Fitting a nanobody to the RelE toxin

A binder at this site had to cover greasy side chains on a strand and neighboring helices while accommodating the charges and exposed backbone around them. The target was RelE from Actinomycetes, the mRNA-degrading endonuclease of the RelBE toxin-antitoxin system, and the binder was a 116-residue nanobody. Every structure and binding outcome here was a prediction from a modeled interface, not a measurement.

Target sequence: MSDERLWRVELTSPAIRDLGRIPPRYASAIVEFLTAVLPIDPPRMGKPMHNELEGLQGARRGDYRVLYRIDQEQNALFVIRIDHCGRIYRTR

Starting nanobody: EVKLVESGGGLVQPGGSLRLSCAASGSVSDIIFRGWYRQTPGKQRDLVADIFINDRTYYGDSVKGRFTISRDNTKNTVYLQMNSLKPEDTAVYYCYGTGRNVRKYWGQGTQVTVSS

Numbering ran sequentially along each chain, without an antibody scheme. Initially, the nanobody's CDR1 met target I16 and V31, CDR2 lay along the stretch from L19 to S28, and CDR3 reached V9, L11, E32 and L34. A script chose mutations in the nanobody, and each candidate was compared with its parent, the best design up to that point.

Candidate 1. After R100H, the binder was predicted to hold the target more loosely than the parent did. In CDR3, R100 had hydrogen-bonded to the backbone of target L11 and rested against I16. The mutant could not be placed reliably, but histidine, shorter and mostly uncharged, probably could not match arginine's reach. The parent stayed.

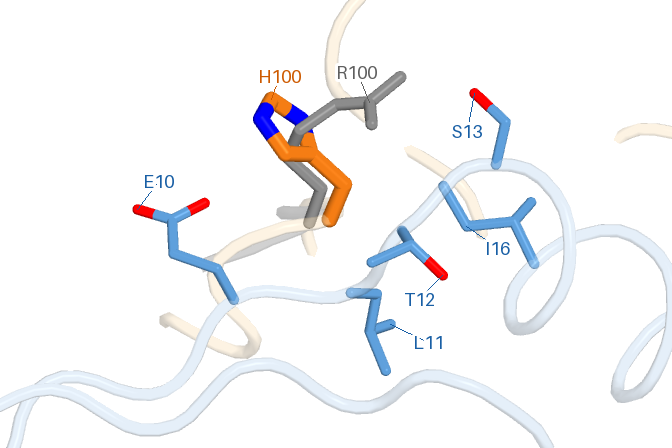
R100H beside target L11 and I16, with the old side chain gray, the new one orange and target residues blue. Throughout, dashed lines are the polar contacts of just the one model drawn; a bond that most other predictions lack is treated as absent in the text.

Candidate 2. I53Y/T57A was likely an improvement, and became the parent. In CDR2, I53 had only grazed target I16, whereas tyrosine lay against it, plausibly burying more hydrophobic surface. Position 57 remained at the fringe of target P24. The contacts pointed to the tyrosine, although neither mutation was tested alone.

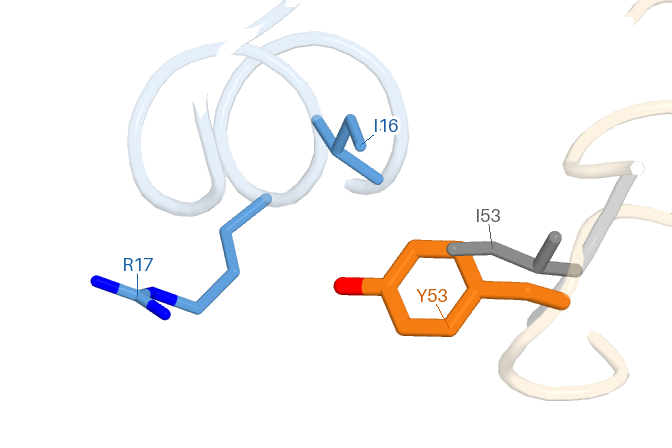
I53Y near target I16 and R17.

Candidate 3. Y58V/G99L underperformed the parent in the model and was dropped. Y58 in CDR2 had covered target P24 and R25, while G99 in CDR3 had skimmed L11. Valine offered less reach and leucine a stiffer backbone, but with no dependable structure the loss could not be assigned.

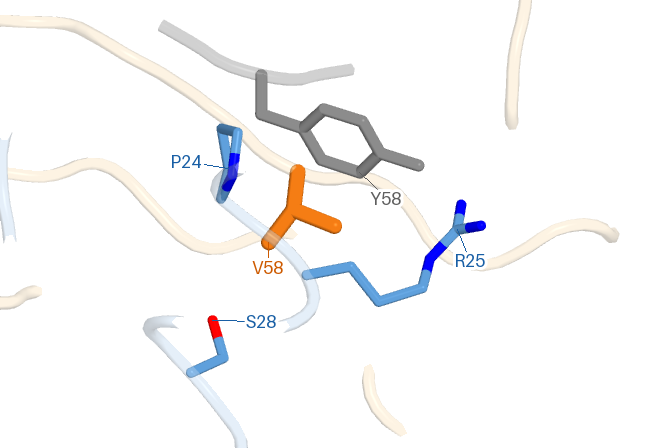
Y58V near target P24, R25 and S28.

Candidate 4. For I32R/F33W/R100S, the computed outcome was strongly negative, and the parent stayed. In CDR1, I32 had leaned on target I16, and F33 on A27 and S28. The mutations put charge and bulk there while removing the arginine beside target L11. Any of these could have hurt, and the complex was too uncertain to say which.

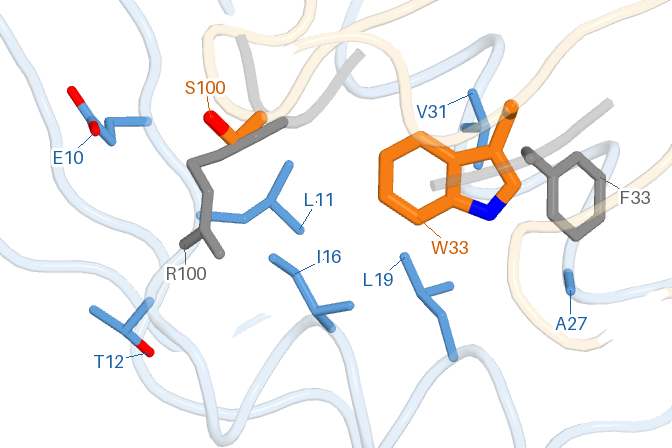
R100S and F33W with target L11, I16, A27 and V31.

Candidate 5. With Y58N/T98V/N101S, the predicted grip was tighter than the parent's, and all three were carried forward. N58 kept the contacts with target P24 and R25, so these needed no ring. In CDR3, V98 added target T35 to the existing V31 contact, perhaps helped by exchanging a hydroxyl for a methyl. Position 101 stayed peripheral, and binder R56 gained a hydrogen bond to the backbone of target R21. The credit belonged to the set.

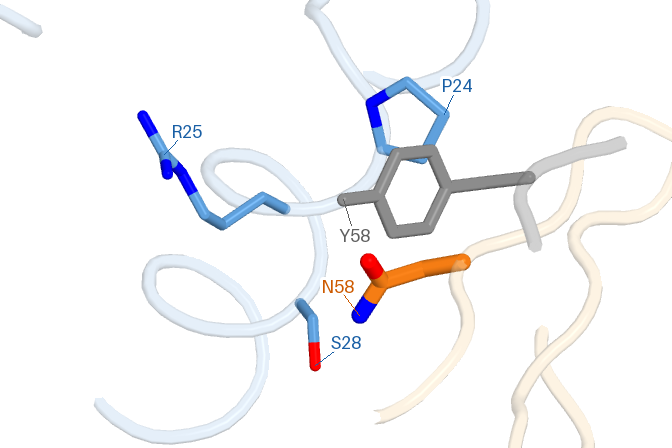
Y58N near target P24, R25 and S28.

Candidate 6. N58V/Y96L/V102W was likely a large setback, and was discarded. In CDR3, V102 had sat among target V9, L11, L34 and T35, while Y96 had made no lasting contact. Tryptophan may have been too large for that patch, but no trustworthy arrangement emerged, and valine at 58 was again a suspect.

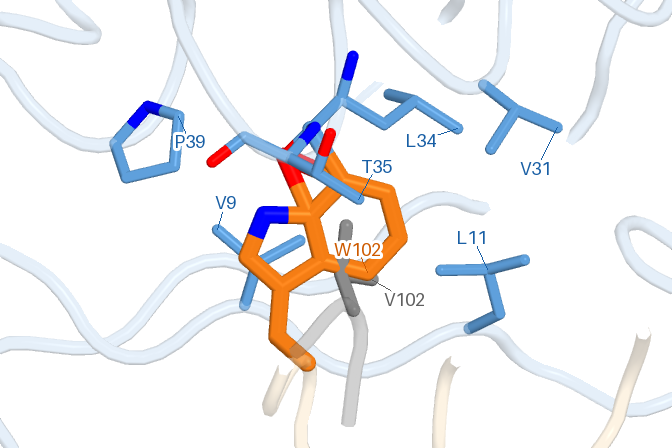
V102W among target V9, L11, L34 and T35.

Candidate 7. R56K/N58I fell far below the parent in predicted binding and was not kept. In CDR2, the branched tip of R56 had been positioned for hydrogen bonds to the backbone of target G20, R21 and I22. Lysine kept the G20 bond and the P24 contact. I58 still met target P24 and R25 but lacked a polar group, and binder Y53 gained a bond to the target I16 backbone. The lost bonds were the visible difference, though not necessarily the cause.

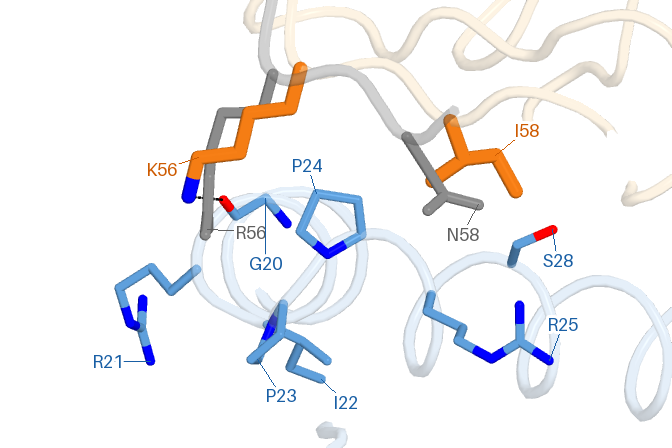
R56K and N58I along target G20 to R25 and S28.

Candidate 8. F52L/G99L was computed to favor binding, and became the parent. In CDR2, leucine kept the contact with target L19 but gave up G20. Neighboring Y53 now lay against G20 and bonded to the target I16 backbone, so the smaller side chain may have let it settle. L99 made no persistent contact, while binder R56 lost its R21 bond and R100 its packing against L11. Leucine at 99 was thus tolerable here, which shifted suspicion in candidate 3 toward Y58V.

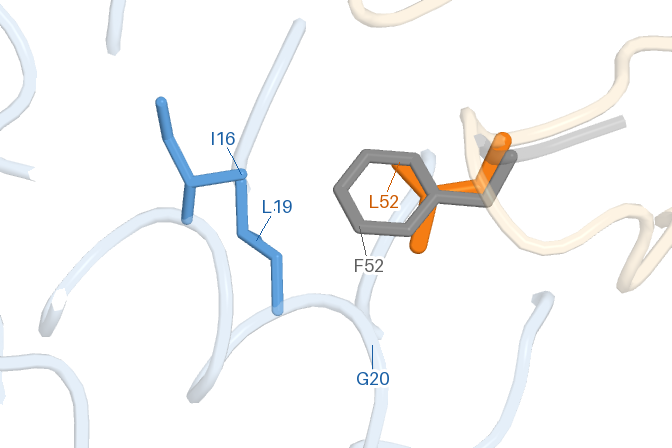
F52L beside target I16, L19 and G20.

Candidate 9. After F33N/D50N/L52F, the binder was expected to hold about as tightly as the parent, which was retained. N33 lost target S28 and only brushed V31, but the restored F52 turned from L19 toward A27, S28 and V31, perhaps filling the vacancy. In CDR2, N50 preserved the hydrogen bond to target S28, which therefore needed no charge. Binder R100 gained a salt bridge to target E10.

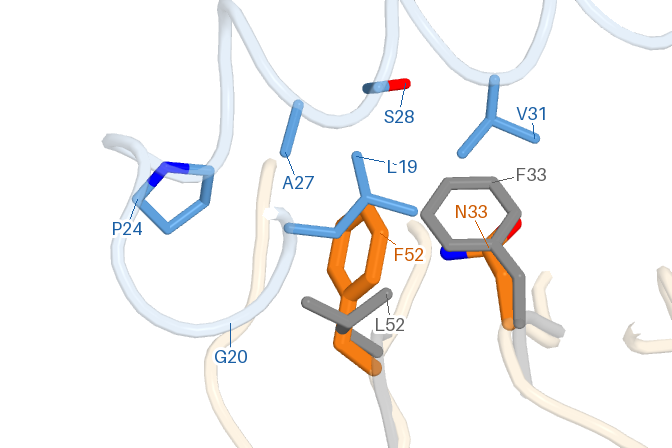
L52F and F33N with target L19, A27, S28 and V31.

Candidate 10. I32L/V102I was likely a setback, so the parent stayed. L32 shifted from target I16 to L19, I102 met the same residues as valine had, and binder R100 lost a hydrogen bond to target S13. Both mutations preserved hydrophobic character, suggesting that shape or size mattered.

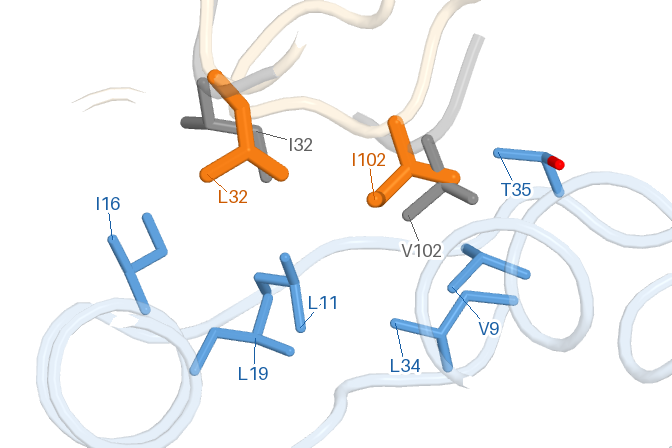
V102I and I32L with target V9, L11, I16, L19 and L34.

Candidate 11. Y96I/S101N outperformed the parent in the model and replaced it. Position 96 had no stable target contact with either residue, and the restored N101 hovered near target V9 and E10 as serine had. The contacts did not explain the gain.

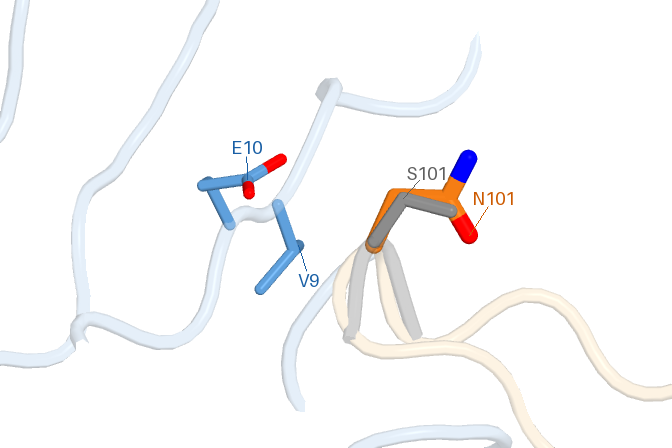
S101N near target V9 and E10.

Candidate 12. For R56E, the computed effect on binding was flat, and arginine was retained. Glutamate lost the bonds to the backbone of target G20 and I22 and scarcely reached P24, while binder Y53 picked up a bond to the G20 backbone, possibly compensating. The arginine thus looked dispensable here, making N58I the likelier problem in candidate 7, although the parents differed.

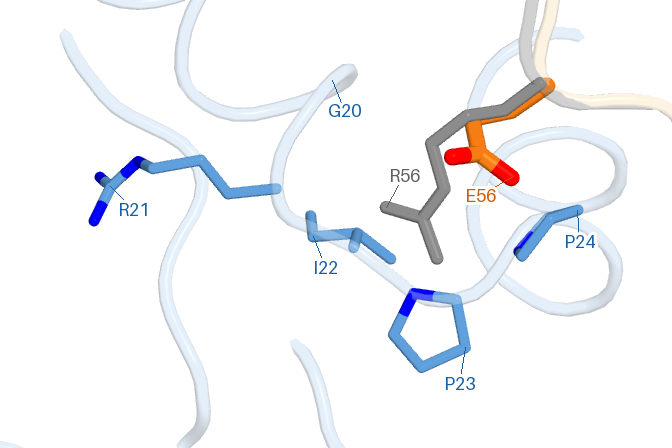
R56E beside target G20, I22 and P24.

Candidate 13. With F33V/A57T/N58Y, the predicted hold was looser, and the parent stayed. V33 kept target V31 but lost S28, and position 57 remained marginal. Y58 covered target P24, R25 and S28 but lacked the hydrogen bond that N58 now made to S28. New bonds from binder Y37 to target E32 and from R56 to the R21 backbone apparently did not offset the losses around S28.

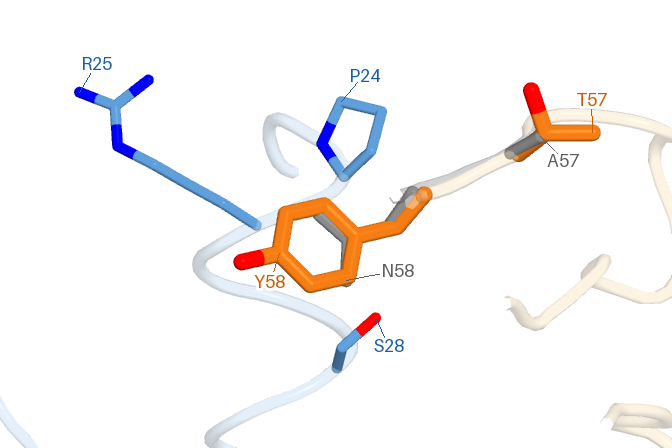
N58Y and A57T near target P24, R25 and S28.

Candidate 14. V98N/K104Q was likely a step backward, and was dropped. N98 hydrogen-bonded to target T35 but placed an amide against hydrophobic V31. In CDR3, Q104 still touched T35 but lost lysine's salt bridge to target E32. Either the buried polarity or the missing charge could have been responsible.

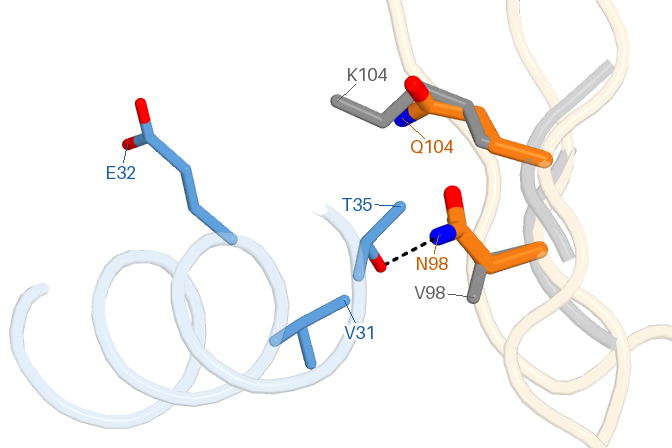
V98N and K104Q beside target V31, E32 and T35.

Candidate 15. Y53R/N101R underperformed the parent in the model and was set aside. Y53 had covered target I16 and G20 and bonded to the backbone of I16 and R17. Arginine hardly reached I16, and binder L52 lost target L19. CDR3 gained an R101 contact with target R8 and a backbone bond from V102 to V9, and binder I32 reached target L11. Losing the ring probably outweighed these, though adding positive charge near target arginines may also have hurt.

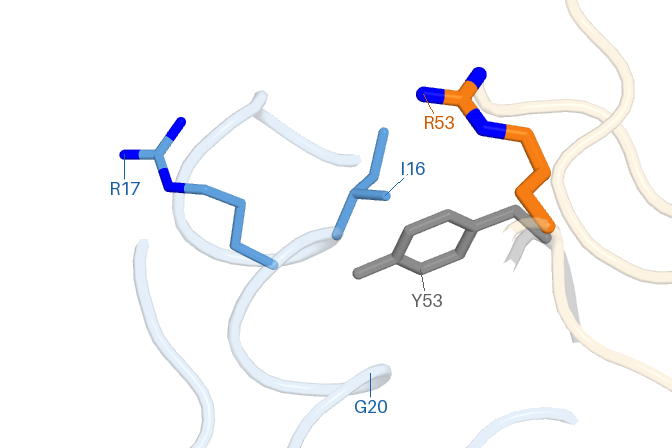
Y53R near target I16, R17 and G20.

Candidate 16. V102A was computed to strengthen binding, and was kept. Valine had contacted target V9, L11 and L34, whereas alanine met V9 and T35. This lone mutation suggested that less bulk let CDR3 seat more comfortably, consistent with the poorer candidates carrying isoleucine or tryptophan there.

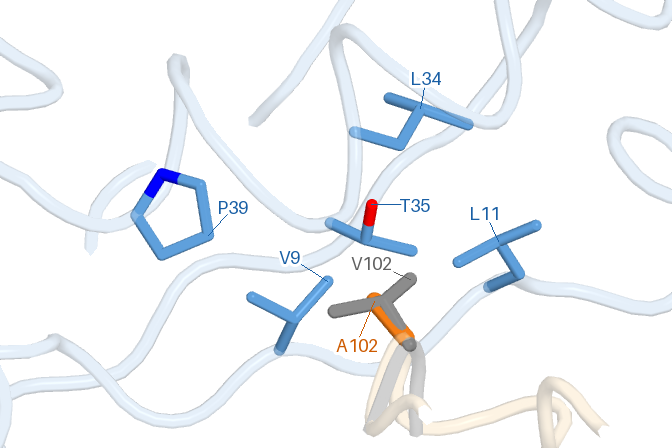
V102A among target V9, L11, L34 and T35.

That candidate was the best overall, with a confidently modeled interface and predicted binding far better than the starting nanobody's. It carried F52L/I53Y/T57A/Y58N/Y96I/T98V/G99L/V102A.

Final nanobody: EVKLVESGGGLVQPGGSLRLSCAASGSVSDIIFRGWYRQTPGKQRDLVADILYNDRANYGDSVKGRFTISRDNTKNTVYLQMNSLKPEDTAVYYCIGVLRNARKYWGQGTQVTVSS

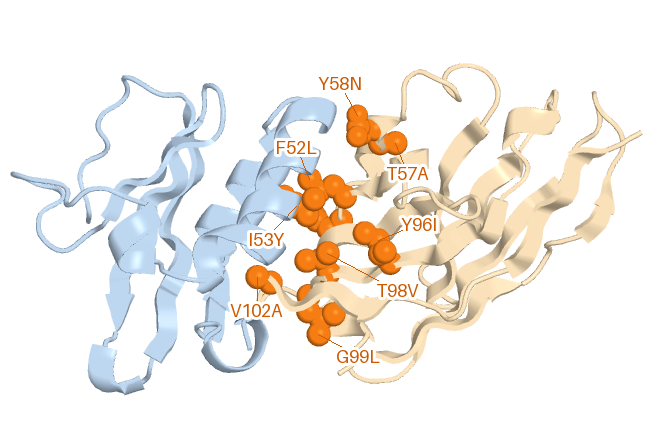
The final complex, with the target pale blue, the binder pale orange and side chains that differ from the start as orange spheres.

For this target, the predictions favored arginine at binder position 100, engaging target E10, L11, S13 and I16, and a small residue at 102 beside V9 and T35. Those preferences had support from single mutations, while the rest came from combinations or persistent contacts. The hydrophobic surface suited binder I32 against target I16, L52 against L19, Y53 over I16 and G20, and F33 and V98 against V31. Polar partners completed the interface: binder N54 for the target G20 backbone, D50 and N58 for S28, and K104 for E32. Binder R56 looked negotiable despite its hydrogen bonds. The predictions argued against replacing R100, adding bulk at 102, putting valine or isoleucine at 58, and bringing charged or amide side chains onto the hydrophobic patches without another residue to cover them.